# Side-chain substitutions in a minibinder for a double-GTPase protein

Our target was the Double-GTPase 1 domain-containing protein from Pseudomonadota.

Target sequence: MNRKSIILVGGPDSGKSNYVGRLWAALKAGKGQLKRAGMPQNIEYVESICENLLQGEFAGRTDTNTERQDFCVPLKLEQSNNPTELIVPDFTGELWRDAVKNSDIPREWLDTLESAEGALLFVRVLSPLNVQPLDWVATRGALSFIGEGNEEVELPTQVILCELLRLLQQRLSVRPGGEKPRVAVVVTAWDKLDAASQEAGPQAYLRRQFPLFAGALEDVQRVEARVYGVTIVGGDLQYDLEFQEKYQSMIMAESGSVTLERDGAWYQDADVTIPVAWAIGV

Starting minibinder: MRFDFDDDDDDLEEVLKYFFKLFGRYPSEMIEIFKENGMFKILFELIIEFINDDDDDDDDAREELVQFLKNAMIFFAFLLRRKRRRR

Predicted starting complex, target first:
Amino acid sequence: MNRKSIILVGGPDSGKSNYVGRLWAALKAGKGQLKRAGMPQNIEYVESICENLLQGEFAGRTDTNTERQDFCVPLKLEQSNNPTELIVPDFTGELWRDAVKNSDIPREWLDTLESAEGALLFVRVLSPLNVQPLDWVATRGALSFIGEGNEEVELPTQVILCELLRLLQQRLSVRPGGEKPRVAVVVTAWDKLDAASQEAGPQAYLRRQFPLFAGALEDVQRVEARVYGVTIVGGDLQYDLEFQEKYQSMIMAESGSVTLERDGAWYQDADVTIPVAWAIGV
Amino acid sequence: MRFDFDDDDDDLEEVLKYFFKLFGRYPSEMIEIFKENGMFKILFELIIEFINDDDDDDDDAREELVQFLKNAMIFFAFLLRRKRRRR
């Protein structure tokens, strides 16, 4: 069995579980780069996420589930008749938050991380949980404790993202053949931005909102990185009645999109499997 | 991202002064951390963008640089504190 694992990295509410549900819908439909060859082992969990998305509901805080729910699905790869299994280990948002806060990952999870083909790093557009530095007076006051350890200060979002990127660079293993492991940065809720911001692309969004992280991402040494914008649903299910009616009549696999760079410009593609396909080397 | 035009907006000169004060106090540590995390290149690019902004609306370039510097110093403090605790 050829096993390819991909690590989903991001804090609570970053969209990781909803992306897993949407990915399964795309694998079932078989219209993207990645297609299923069988059923996942934890079908009931993945199908419940898909059912919520189909009904126009987002799973709000799925990261509060205490039971580990890895997503494992056989893939049909065009150039190979050997079975290949995609494995998405259940790294919760709390696990990543604790890894940053405590500088520690349990051995079991570290082994899983080091065996991965690559990672998806999730950044949610306009997250209400984003933390920015306080005004300069307050920031200067907090910095007066440099070297003394004020662990109760809430870290800004882009500092957390930089630390997660640093961790991935340190822990992901070099691929067979000496290739760098791959990190797909997935900017979720992409459809919340206006048309001009979407046209400028997800890299411009990161540069404007998180310049420290954008700079670190452009200078990665031990990984290969790409940036994608991802829309799971493609509209406002809560307040746009016309879209809600359209969505109820759609096949879920035809909603949503990925924004990716081609030939120096940003394009939308319906195939939400693209970031995973790239990250695992397909 | 939202920019307020309130009088409480940060003063770039004060932020820069503090940044260079930290650089003077912890030169080896800042050089190491900034190199390891790709921060010199983006800092230089942001400074150039701020200096070369001929647009009447250069508040965006100024704010980008201010936000970068604040986040960079907080990240530096976080990493320095962890380095000293780990032995």

All structures and binding effects here were computed, and would need confirming by experiment.

## Step 1. Methionine 1 to serine

Changing the binder's methionine 1 to serine appeared highly detrimental to predicted binding. Met1, at the tip of the chain, had no stable contact with the target, yet the variant could not be placed reliably. The contacts did not explain this, and the starting design remained our reference.

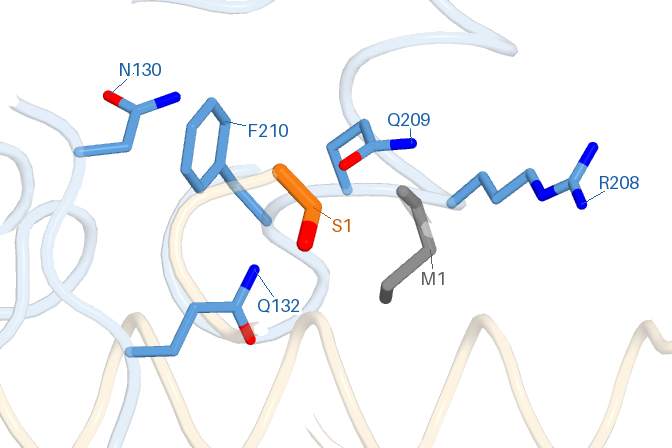
Methionine 1 (gray) to serine (orange), overlaid on the reference pose, with target residues including Gln132 and Arg208 in blue. Dashes in these pictures mark polar contacts in a single prediction; the text follows the consensus of the predictions, so the two can differ.

## Step 2. Tyrosine 18 to lysine

The predicted effect of tyrosine 18 to lysine on binding was strongly negative. From helix 1, the tyrosine had rested against target Trp136, Arg140 and Leu143. Lysine held none of them, and binder Asp10 lost its hydrogen bond to the target's Trp136 backbone. A flexible, positive side chain probably suited this largely nonpolar patch poorly, especially beside an arginine.

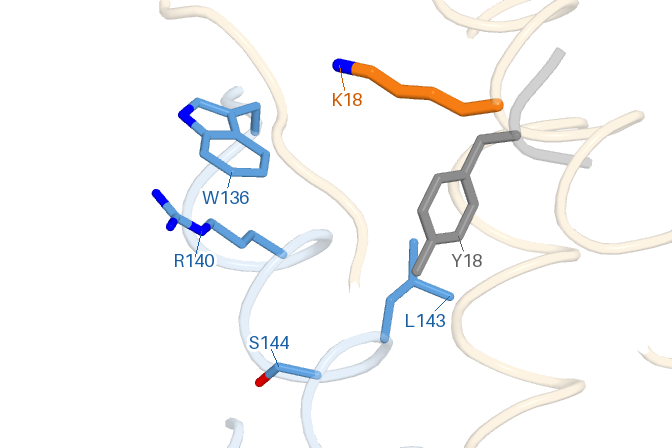
Tyrosine 18 to lysine, beside target Trp136, Arg140 and Leu143.

## Step 3. Methionine 1 to lysine

For methionine 1 to lysine, computed affinity was far lower than the reference's. As with serine, no dependable binding arrangement emerged, although Met1 had no lasting contact to lose. The cause remained unclear.

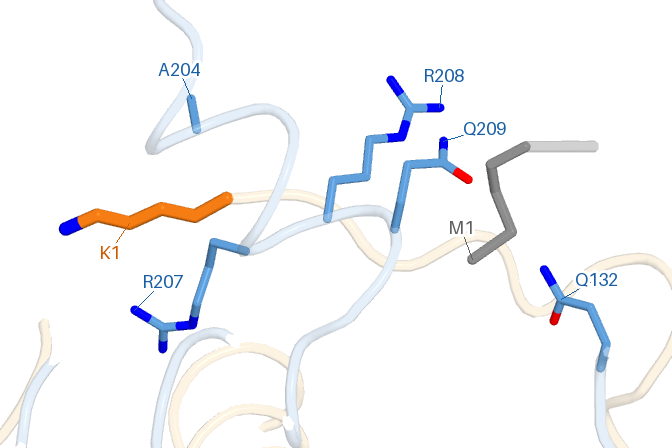
Methionine 1 to lysine, overlaid on the reference pose near target Arg207, Arg208 and Gln209.

## Step 4. Asparagine 37 to arginine

The binder with asparagine 37 to arginine was a weaker predicted hit than the reference. In helix 2, Asn37 had only grazed target Arg166 and Ala216. Arginine formed a salt bridge with target Glu163, but lay against the positive Arg166, while binder Phe78 lost contact with that glutamate. Those costs may have outweighed the new bridge.

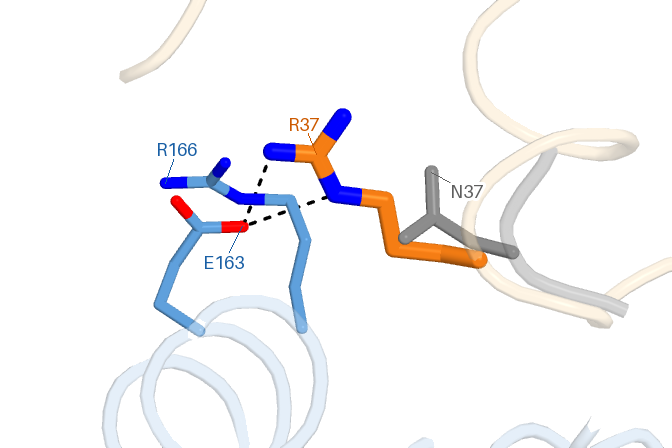
Asparagine 37 to arginine, beside target Glu163 and Arg166.

## Step 5. Asparagine 37 to phenylalanine

With asparagine 37 changed to phenylalanine, modelled binding was far worse. The ring leaned on target Arg166, and binder Asn71 gained a hydrogen bond to target Gln158, but binder Phe78 again parted from target Glu163. That shared loss suggested that bulk at position 37, charged or not, disturbed nearby packing.

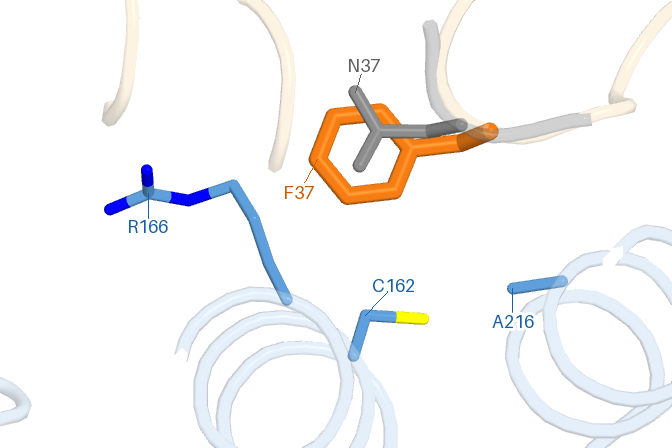
Asparagine 37 to phenylalanine, near target Cys162, Arg166 and Ala216.

## Step 6. Phenylalanine 68 to isoleucine

In the presence of the phenylalanine 68 to isoleucine substitution, predicted binding appeared greatly diminished. The ring, on helix 4, had covered target Pro211 and Leu212; without it, the binder's placement became uncertain. Isoleucine was still hydrophobic, but perhaps lacked the necessary reach and flat face.

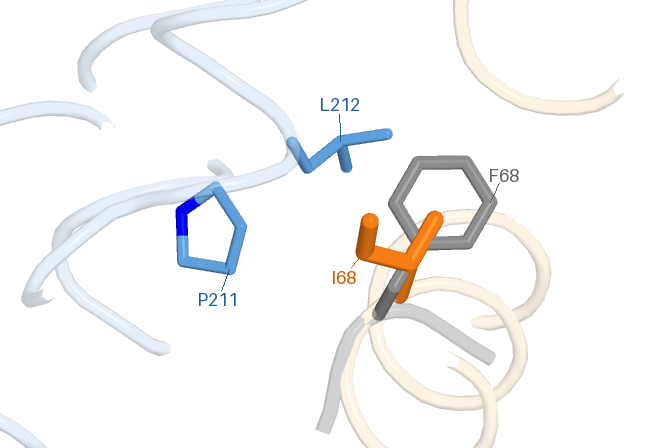
Phenylalanine 68 to isoleucine, beside target Pro211 and Leu212.

## Step 7. Glycine 38 to tryptophan

Glycine 38 to tryptophan appeared inconsequential for predicted binding. This loop glycine had just brushed target Gly215 and Asp219, whereas tryptophan lay against both, plus Leu212 and Ala216. Among other shifts, binder Glu45 lost its salt bridge to target Arg207, and binder Tyr26 left target Ile146. Gains and losses may have cancelled, and the substitution was not kept.

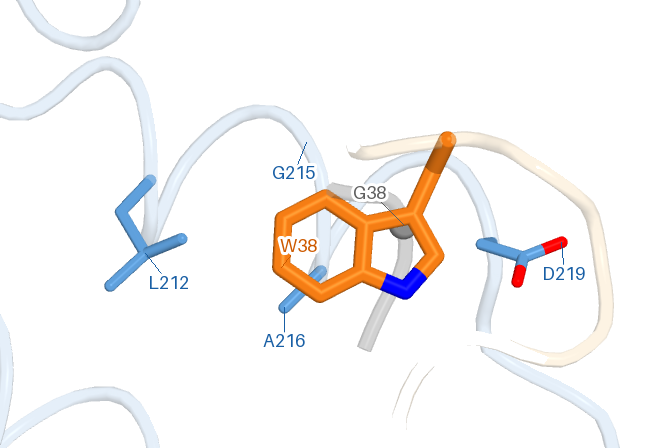
Glycine 38 to tryptophan, with the old binder overlaid on the new pose near target Leu212, Gly215, Ala216 and Asp219.

## Step 8. Asparagine 71 to glutamine

The computed effect of asparagine 71 to glutamine on binding was sharply negative. Asn71, on helix 4, had nestled among target Pro133, Gln158 and Leu212, and the variant gave no convincing complex. Glutamine offered the same amide one carbon farther out, which suggested a site with little spare room.

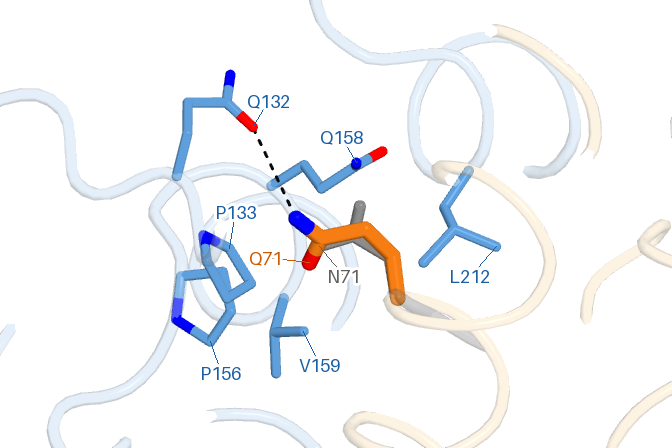
Asparagine 71 to glutamine, among target Pro133, Gln158 and Leu212.

## Step 9. Methionine 39 to leucine

The methionine 39 to leucine variant had higher predicted affinity than the reference. From helix 3, methionine had touched target Leu212; leucine kept that contact and added Ala216. Binder Glu64 and Ile74 also reached target Arg208 and Val159, respectively, though binder Arg81 left target Gly149. The branched, less flexible leucine plausibly fitted this nonpolar patch more snugly. This variant became our reference.

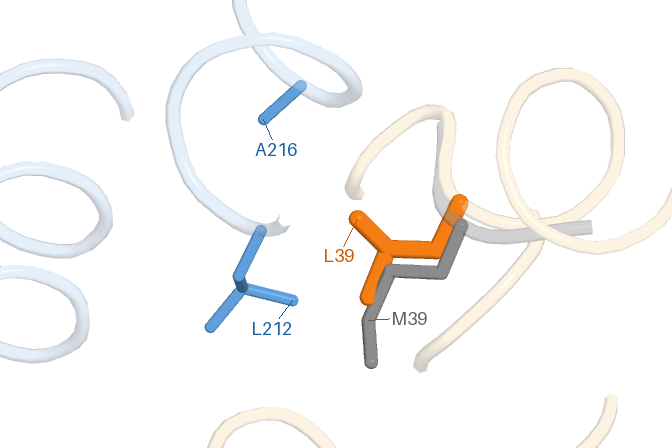
Methionine 39 to leucine, beside target Leu212 and Ala216.

## Step 10. Phenylalanine 78 to tryptophan

The binder with phenylalanine 78 to tryptophan was predicted to be a much weaker hit than the new reference. Phe78, on helix 4, had sat against target Leu155 and Glu163. With tryptophan, no trustworthy arrangement was found, possibly because the larger ring system did not fit.

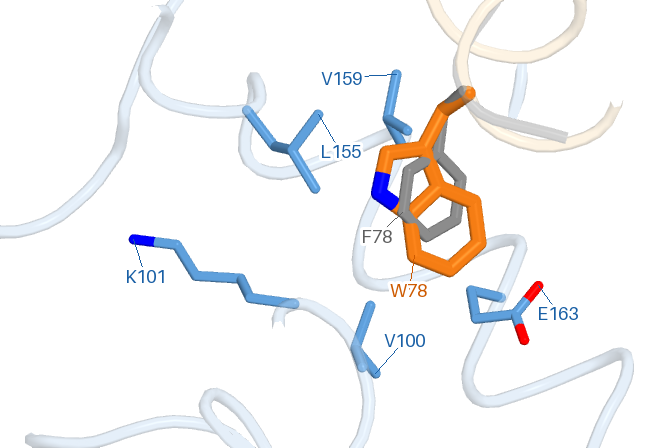
Phenylalanine 78 to tryptophan, near target Leu155, Val159 and Glu163.

## Step 11. Tyrosine 26 to methionine

Under the tyrosine 26 to methionine substitution, expected binding was far worse. This loop tyrosine had touched target Ile146, and the variant could not be positioned with confidence. Since that contact had vanished harmlessly in step 7, the ring may also have supported the binder's own shape.

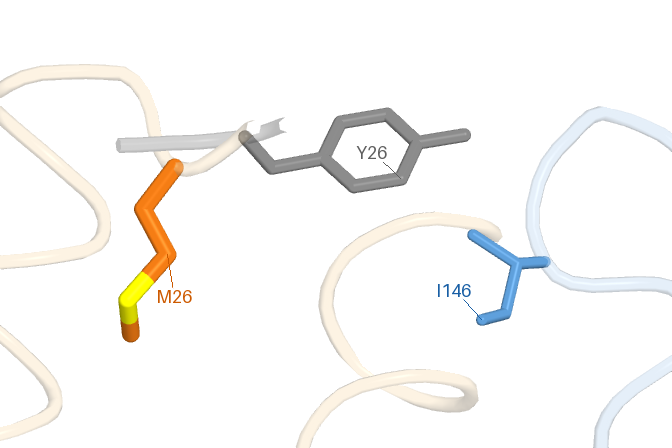
Tyrosine 26 to methionine, overlaid on the reference pose beside target Ile146.

## Step 12. Phenylalanine 75 to methionine

With phenylalanine 75 changed to methionine, modelled binding appeared greatly diminished. Both side chains reached from helix 4 to target Val159, Cys162 and Leu212. However, the contacts gained in step 9 disappeared, even as binder Leu80 met target Ile146. Methionine probably filled the space less fully than the ring, despite having the same neighbours.

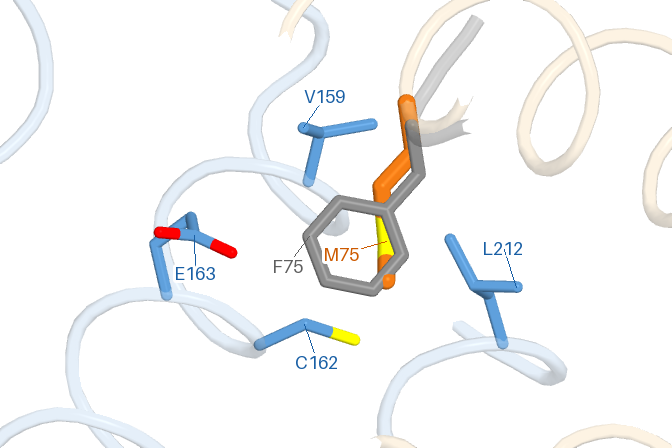
Phenylalanine 75 to methionine, among target Val159, Cys162 and Leu212.

## Step 13. Isoleucine 74 to threonine

Isoleucine 74 to threonine appeared severely detrimental to computed binding. On helix 4, Ile74 had fitted among target Pro133, Thr139, Pro156 and Val159. The variant lacked a reliable placement, and a smaller side chain carrying a hydroxyl was probably a poor match for this mostly hydrophobic site.

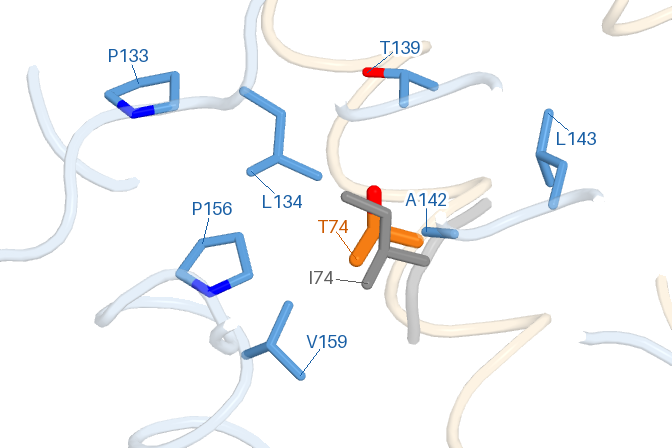
Isoleucine 74 to threonine, among target Pro133, Thr139, Pro156 and Val159.

## Step 14. Tyrosine 18 to leucine

The predicted effect of tyrosine 18 to leucine on binding was strongly negative. Without the ring against target Trp136, Arg140 and Leu143, the complex became uncertain. Taken with the lysine result, this suggested a need for tyrosine's shape or aromatic character, beyond hydrophobicity alone.

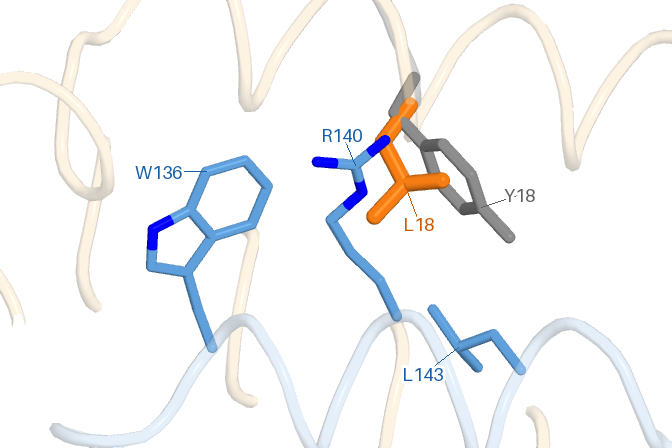
Tyrosine 18 to leucine, beside target Trp136, Arg140 and Leu143.

## Step 15. Phenylalanine 34 to leucine

For phenylalanine 34 to leucine, computed affinity was lower than the reference's. Neither residue at this helix 2 position engaged the target consistently, but binder Glu64 lost contact with target Arg208. The effect may have travelled through the binder's internal packing.

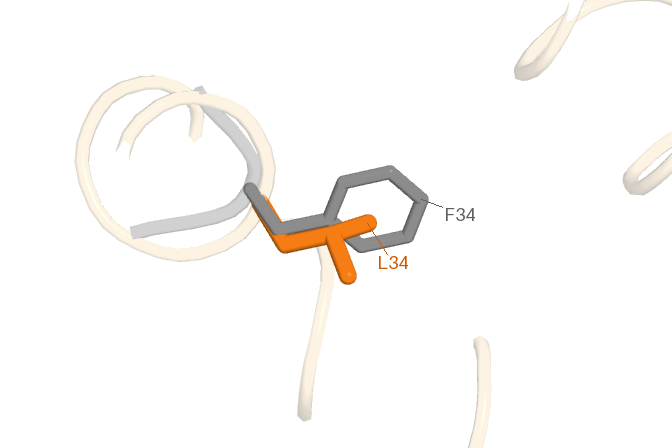
Phenylalanine 34 to leucine, with no target residue close enough to draw.

## Step 16. Valine 66 to leucine

The binder with valine 66 to leucine was a stronger predicted hit than the reference. Neither side chain on helix 4 made lasting contact with the target, but binder Glu14 now rested against target Trp136. The larger leucine may have adjusted how the helices sat together. This variant became the reference.

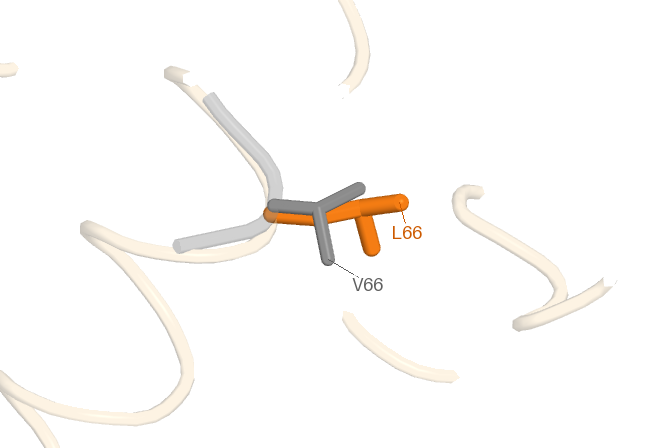
Valine 66 to leucine, with no target residue within drawing range.

## Step 17. Aspartate 56 to glutamate

Under the aspartate 56 to glutamate substitution, predicted binding was essentially unaffected. This helix 4 position had no persistent target contact before or after, and its charge was preserved, which probably explained the result. The reference stayed.

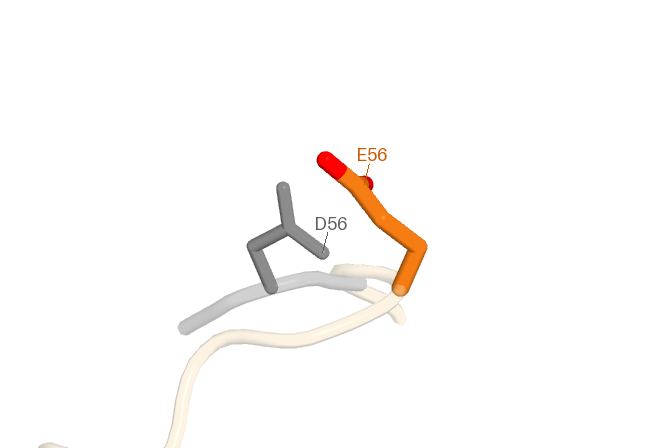
Aspartate 56 to glutamate, with the old binder overlaid on the new pose and no target residue near enough to show.

## What this target wanted from a binder

The best design combined methionine 39 to leucine with valine 66 to leucine. It was predicted to bind far better than the start, with a confidently modelled interface.

Final sequence: MRFDFDDDDDDLEEVLKYFFKLFGRYPSEMIEIFKENGLFKILFELIIEFINDDDDDDDDAREELLQFLKNAMIFFAFLLRRKRRRR

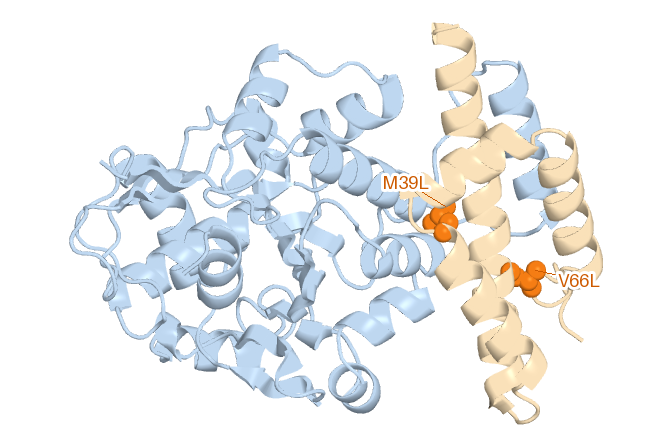
The final complex, with the target pale blue, the binder pale orange, and its substituted Leu39 and Leu66 as orange spheres.

So what did the predictions favor? Binder helix 4 carried much of the interface, with phenylalanines at 68, 75 and 78, a hydrophobic Ile74 and a compact Asn71 facing the surface around target Pro133, Leu155, Val159 and Leu212. Binder Tyr18 supplied a ring against target Trp136 and Leu143. Leucine was preferred at binder position 39, against target Leu212 and Ala216, and at 66, outside direct contact. Salt bridges, untested by direct substitution, joined acidic binder residues to target Arg140, Arg207 and Arg208, and binder Arg82 to target Glu163.

The predictions argued against resizing the closely fitted side chains, making position 74 polar or adding bulk at 37. They also favored keeping binder Met1, Tyr26 and Phe34, although none held a steady contact in the final interface.